# Shaping a minibinder against Shewanella structural protein P5

The target is structural protein P5 from Shewanella, or possibly one domain of it. Its site combines helices and loops, with a proline-rich stretch, a pair of phenylalanines and several acidic side chains.

Target sequence: MTQKKPTTKPYEQAGGSPIPRGIANNNPLNIRENAQVDYDWNGEHAQDLDASFEEFTTPFWGIRAAARIMRNYDRKYGFNTIETIINRWAPPEDDNHTENYIAFVANKAGVHPQSTLSAADYPKVVAAMIHFENGYNPYDQATIEQAVIAGLE

The binder has 64 residues in three helices and starts as: MFSEEEEALYRLFEARLEVYFEAGLLDLNFITRRFERATGEEDEERARRIAKRGLERYKREKSQ

Predicted structure:
């Protein structure tokens, strides 16, 4: 017997939130504390198994922060493709299935995983990563574009 | 069957199962860790139980 489930009700935030934690925290790409430091992510992960995730006051600031990290990847390491960004963002050493993540984002963004990203590509890549991380992307394109532009500056 | 709370957690997580299915990621350990991240569930055994039952439910519904 198939029953229709009732519509989702608002829940209190006490560990039973119906909203993904990344979205509730305005941190839709799940930035960890100290993600701004110039570390090899592999070494950082090994030390920070208990690392907390960041919280931002608005989605704009959380998406901007993610774009700023990606700008730093480019400036510091030359990581400016979907493949290189996601290998740093979600390394395979953390059981992230990084190849599948790369393929998903490339397909959704319409950008080859090894193509050098233009400024116009970054909002599409970020939107696809938000979709992967949260199961959906709740933000409109203008919000993502504005935040990404600000973060790349 | 899921309790009301467990049903809400499944519905919150269901969108991710669609993404993981599209990406070919049906590894229960991975799915459990992502469930814990999304919901804040700290009890690994409860998280794995709900994630496993949720994955089985999703696969059954998808195979129509």
């Amino acid at each position: 017997m198939t029953q229709k489930k009732p519509t989702t009700k608002p829940y209190e935030q006490a560990g039973g939130s119906p909203i993904p934690r990344g979205i509730a925290n305005n941190n839709p790409l799940n930035i960890r504390e100290n993600a701004q430091v110039d570390y090899d992510w592999n070494g950082e992960h090994a030390q920070d198994l208990d690392a907390s995730f960041e919280e931002f006051t608005t989605p704009f600031w959380g998406i901007r922060a993610a774009a700023r990290i990606m700008r730093n990847y480019d400036r510091k390491y030359g990581f400016n493709t979907i493949e290189t960004i996601i290998n740093r963002w979600a390394p395979p050493e953390d059981d992230n299935h990084t190849e599948n993540y790369i393929a998903f984002v490339a397909n959704k963004a319409g950008v080859h995983p090894q193509s050098t990203l233009s400024a116009a590509d970054y909002p599409k890549v970020v939107a696809a990563m938000i979709h992967f991380e949260n199961g959906y992307n709740p933000y409109d394109q203008a919000t993502i574009e504005q935040a990404v532009i600000a973060g790349l500056e | 069957m899921f309790s009301e709370e467990e049903e809400a957690l499944y519905r919150l997580f269901e969108a991710r199962l669609e993404v993981y299915f599209e990406a070919g990621l049906l590894d229960l350990n991975f799915i459990t860790r992502r469930f814990e991240r999304a919901t804040g569930e700290e009890d690994e055994e409860r998280a794995r139980r709900i994630a496993k039952r949720g994955l089985e439910r999703y696969k059954r519904e998808k195979s129509q």

All structures and binding changes here are computed predictions, not measurements. Each design makes substitutions in the reference, meaning the best binder so far.

## The first two helices and their connecting loop

With Leu12Glu/Tyr20Trp, the binder is predicted to bind less tightly. In the reference, Leu12 rests against target Pro18, Ile19 and Pro20, while Tyr20 grazes target Phe132. The new design has no reliable placement. A carboxylate probably suits that nonpolar stretch poorly, but the bulky tryptophan may share the blame.

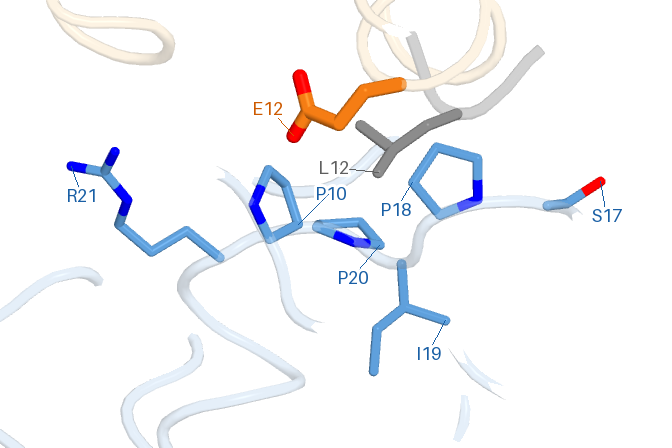
Leu12Glu beside target Pro18, Ile19 and Pro20, with the old side chain gray, the new one orange and target residues blue. Each close-up shows one of several predicted models, with close polar atoms joined by dashes; only those that persist from model to model count as bonds in the text.

The short version for Asp27Ser: much worse predicted binding. The binder's loop aspartate lies against target His97 and hydrogen-bonds to it. Serine is shorter and uncharged, so it may support that contact or the loop's shape less well, though there is no dependable complex to inspect.

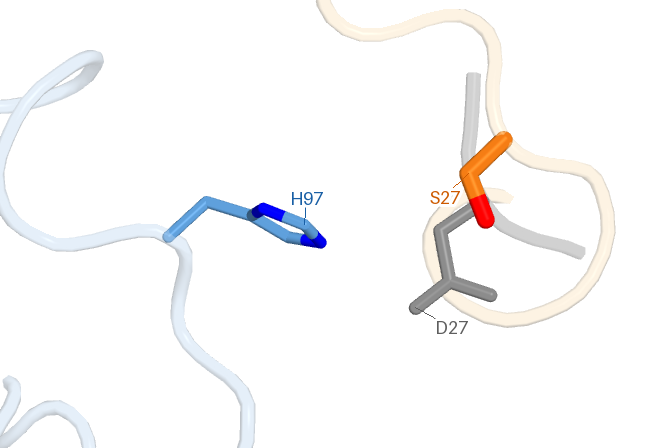
Asp27Ser beside target His97.

The bottom line on Ala15Ile is poorer computed binding. Ala15, on the binder's first helix, sits against target Gly135, where the lack of a side chain allows a close approach. The design cannot be placed with confidence; I suspect branched isoleucine needs too much room.

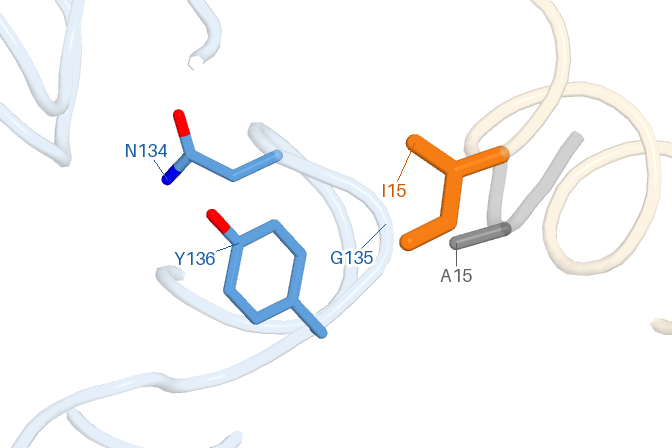
Ala15Ile with target Asn134, Gly135 and Tyr136.

The predicted consequence of Arg34Tyr is greatly weakened binding. Arg34 reaches from the binder's second helix to form a salt bridge with target Glu133. Tyrosine cannot supply the positive charge, which may be why no convincing complex emerges.

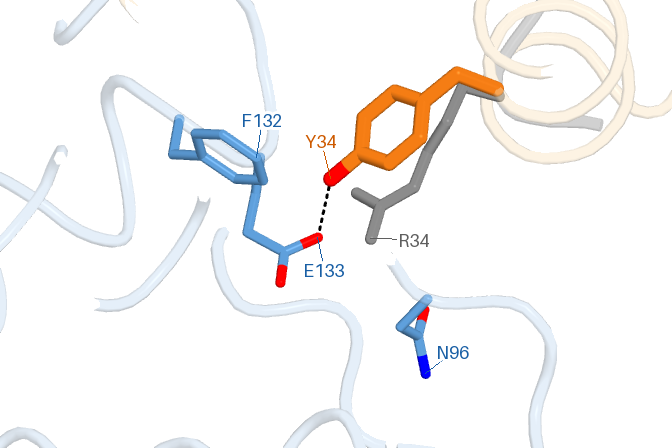
Arg34Tyr with target Asn96, Phe132 and Glu133.

Grafting Ala15Glu onto the reference loosens its modelled grip. The binding geometry is again uncertain, but glutamate would bring both length and charge up to target Gly135. Taken with isoleucine, this suggests that space here is limited.

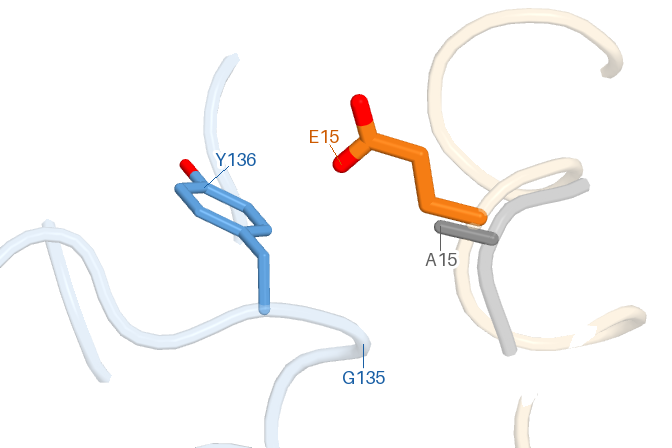
Ala15Glu with target Gly135 and Tyr136.

Applied to the reference, Tyr20Ala/Arg37Gln is predicted to be binding-neutral. Binder Arg37 lies against target Phe53 and pairs with Glu133, but also sits near the target's positive Arg32. Glutamine only brushes target Arg21, Asn30 and Glu133, so lost attraction and relieved repulsion may offset each other. Alanine gives up the faint touch on target Phe132, and the hydrogen bond from binder Asp27 to target His97 is among the losses elsewhere. The starting design remains the reference.

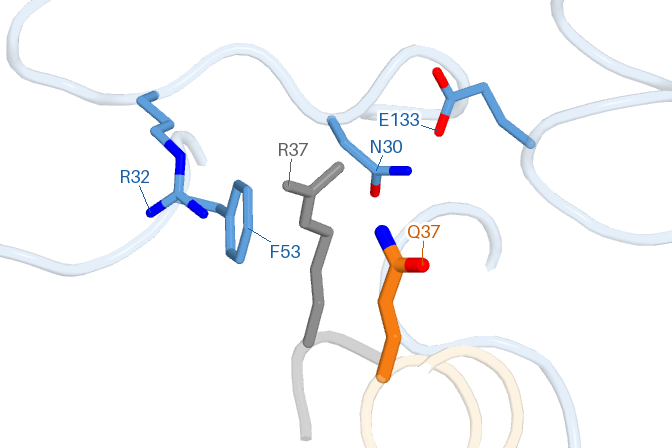
Arg37Gln with target Asn30, Arg32, Phe53 and Glu133.

## Around target Phe132 and Gly135

With Leu25Ala, the binder is predicted to bind more tightly. Leucine in the binder's loop touches target His97, Asn100 and Phe132, and alanine keeps only the first two. Binder Asp27 and Arg33 also lose their hydrogen bonds to target His97 and the Asp95 backbone, respectively. These losses do not explain the gain, though a smaller residue might let the loop settle more easily. This design becomes the reference.

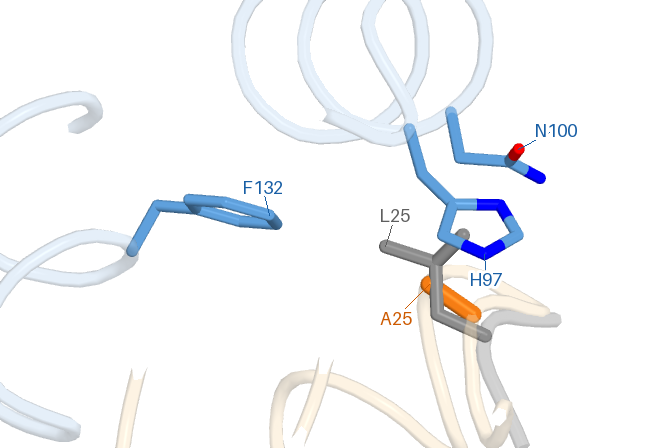
Leu25Ala with target His97, Asn100 and Phe132.

The short version for Tyr20Asn: far worse expected binding. In the new reference, Tyr20 on the first helix leans against target Phe132. Small, polar asparagine is a poor stand-in for a ring, and no trustworthy pose results. Alanine was tolerated earlier alongside Arg37Gln, so perhaps the ring matters more once binder Leu25 no longer covers that phenylalanine.

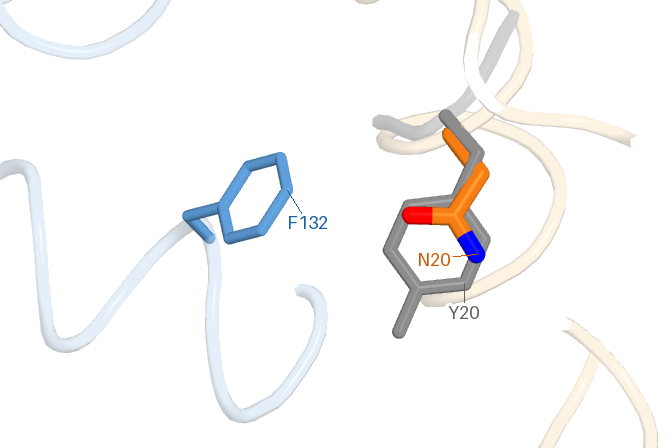
Tyr20Asn beside target Phe132.

The bottom line on Arg16Leu is greatly improved predicted binding. On the binder's first helix, arginine contacts target Pro20 and Asn134 and hydrogen-bonds to the Glu133 backbone. Leucine instead lies over target Asn134 and Gly135. Meanwhile binder Ala8 meets target Pro18, and binder Arg33 regains its bond to the target Asp95 backbone. A compact nonpolar side chain probably fits here without the cost of partly burying a charge. The substitution is carried forward.

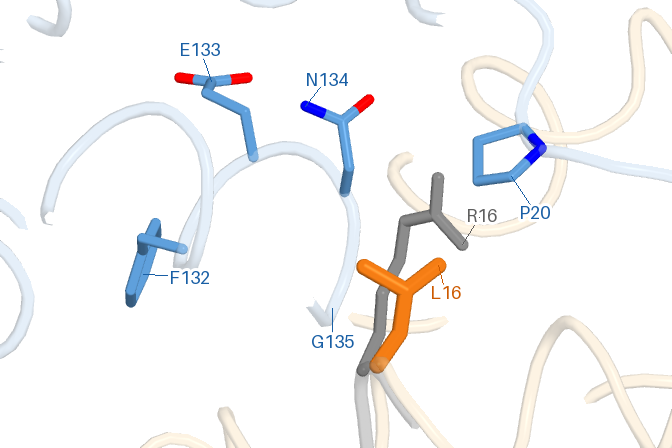
Arg16Leu with target Pro20, Glu133, Asn134 and Gly135.

The computed consequence of Tyr20Phe/Ser63Ala is preserved binding. Phenylalanine keeps the contact with target Phe132, suggesting that the tyrosine hydroxyl is dispensable. Position 63, on the binder's third helix, has no lasting contact with the target in either form. Neither substitution is kept.

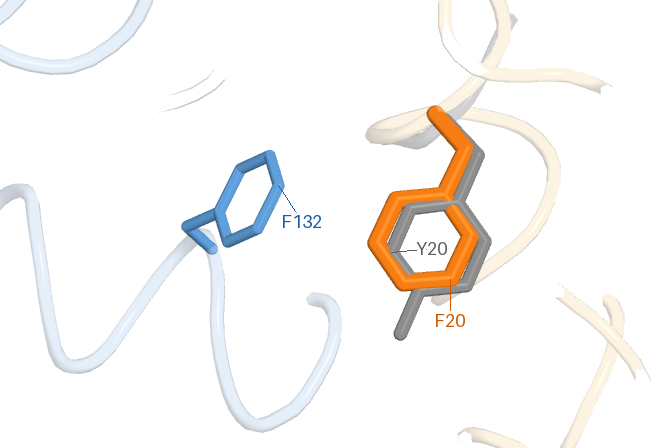
Tyr20Phe beside target Phe132.

Grafting Ala15Pro/Glu44Pro onto the reference improves its predicted grip. Binder Pro15 sits on target Gly135 as alanine did, while position 44, in the binder's third helix, stays out of the interface. Proline is compact and restricts the backbone, so either close fit or stiffening could help, but the contacts do not say which substitution is responsible. Both enter the reference.

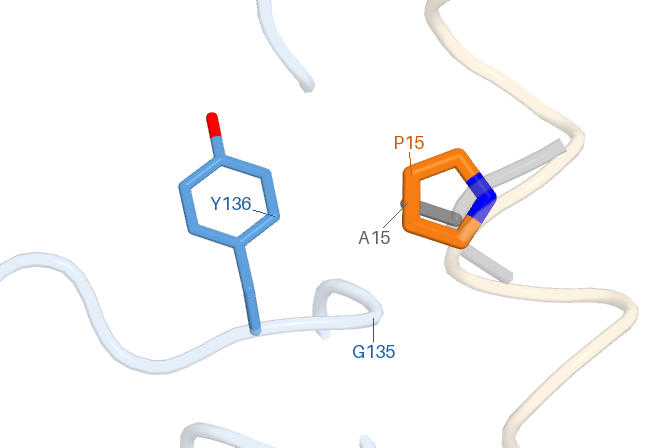
Ala15Pro with target Gly135 and Tyr136.

## Charged contacts and the interface rim

Applied to the reference, Glu22Phe makes little difference to modelled binding. Glutamate on the binder's first helix rests on target Phe104 and forms a salt bridge with Lys108, whereas phenylalanine finds no consistent partner. Binder Arg37 gains a hydrogen bond to the target Glu133 backbone, which may compensate, or the bridge may simply contribute little. The reference keeps glutamate.

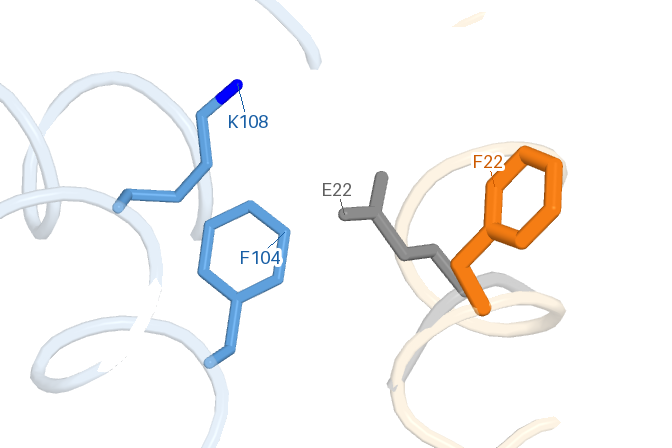
Glu22Phe with target Phe104 and Lys108.

With Tyr20Arg/Arg33Glu, the binder is predicted to bind far less tightly. Binder Arg20 still reaches target Phe132. On the binder's second helix, however, Arg33 held target Asp95 through packing, a salt bridge and a backbone hydrogen bond, and glutamate merely skims target Arg32. Binder Phe30 also leaves target His97 and Phe132, and binder Arg37 loses its bridge to target Glu133. Charge reversal beside an acidic patch is a plausible cause, although losing the tyrosine ring could matter too.

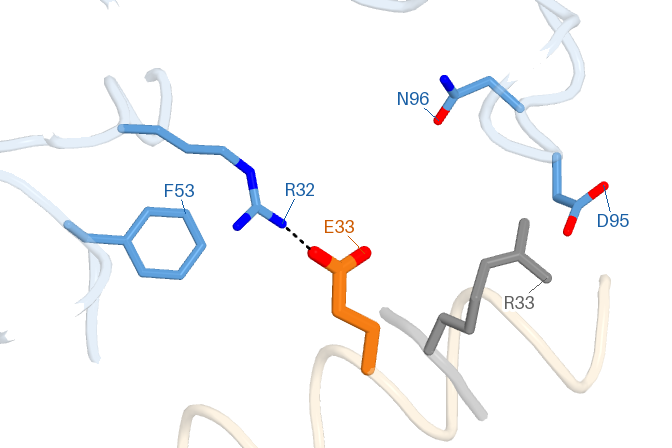
Arg33Glu with target Arg32, Phe53, Asp95 and Asn96.

The short version for Leu16Arg: much worse predicted binding. The restored arginine touches target Asn134 and Gly135 and hydrogen-bonds to the backbone of Glu133 and Asn134. Those bonds apparently do not repay the cost of drawing a charged group out of water. This reversal supports the earlier preference for leucine, which stays.

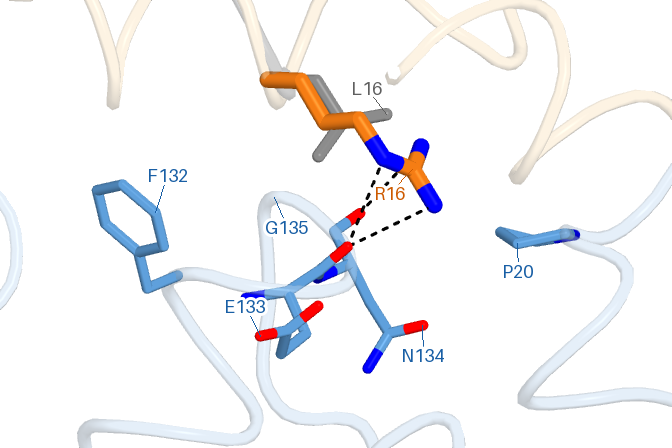
Leu16Arg with target Pro20, Glu133, Asn134 and Gly135.

The bottom line on Glu41Asp/Arg46Lys is poorer computed binding. Neither original residue engages the target consistently. Afterwards, Asp41 in a binder loop just reaches target Lys9, and Lys46 on the binder's third helix has no regular partner on the target. Both charges are conserved, and the contacts leave the decline unexplained. The reference stands.

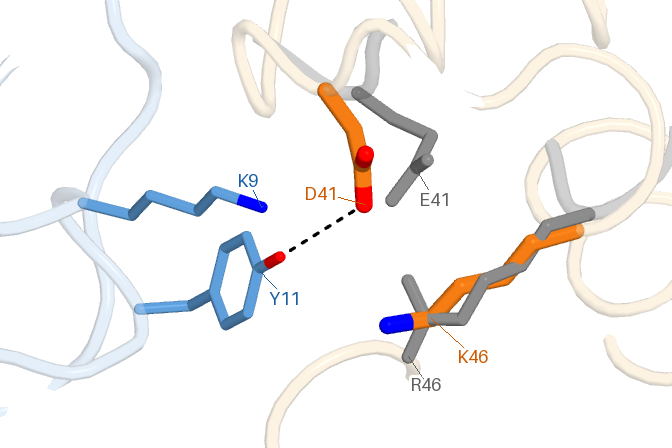
Glu41Asp/Arg46Lys with target Lys9 and Tyr11.

The expected consequence of Ala8Leu is essentially unchanged binding. Alanine, early in the binder's first helix, grazes target Pro18. Leucine extends to target Tyr11 and Gly16 as well, but all these contacts are glancing, probably too light to add much. Alanine is retained.

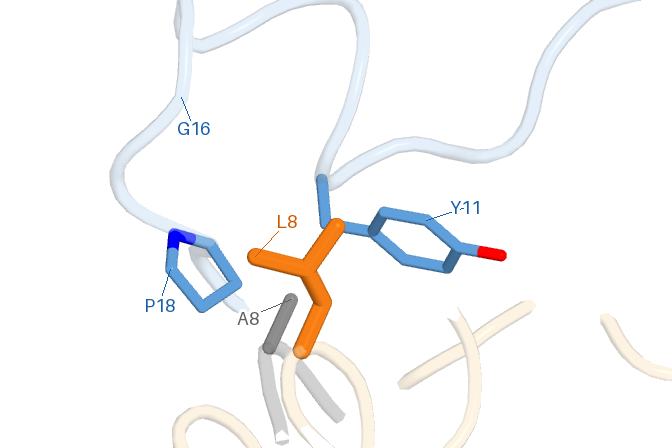
Ala8Leu with target Tyr11, Gly16 and Pro18.

## The interface as a whole

The best design carries Ala15Pro/Arg16Leu/Leu25Ala/Glu44Pro. It is predicted to bind far better than the start, with a confidently modelled interface.

Final sequence: MFSEEEEALYRLFEPLLEVYFEAGALDLNFITRRFERATGEEDPERARRIAKRGLERYKREKSQ

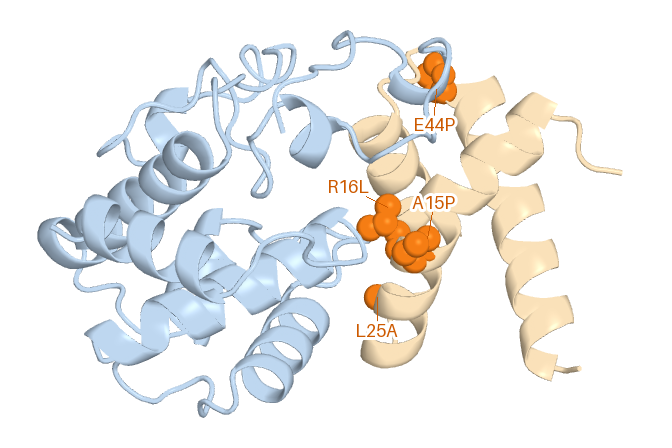
The final complex, with the target pale blue, the binder pale orange and side chains that differ from the start as orange spheres.

The predictions favor a largely nonpolar face on the binder's first helix, with Leu12 on target Pro18 through Pro20 and Val19 against target Phe104 and Phe132. The clearest preference is for leucine over arginine at binder position 16. Position 15 suits compact alanine or proline, although proline's benefit is seen only together with Glu44Pro. In the binder's loop, aspartate is favored over serine at 27 and alanine over leucine at 25. With that alanine present, tyrosine or phenylalanine at 20 suits target Phe132.

On the binder's second helix, the predictions favor Arg34 facing target Glu133 and, less directly, Arg33 facing target Asp95. Binder positions 8, 22 and 37 appear more forgiving. The changes to avoid are isoleucine or glutamate at 15, arginine at 16, asparagine at 20, serine at 27 and tyrosine at 34, and probably negative charge at 12 or 33.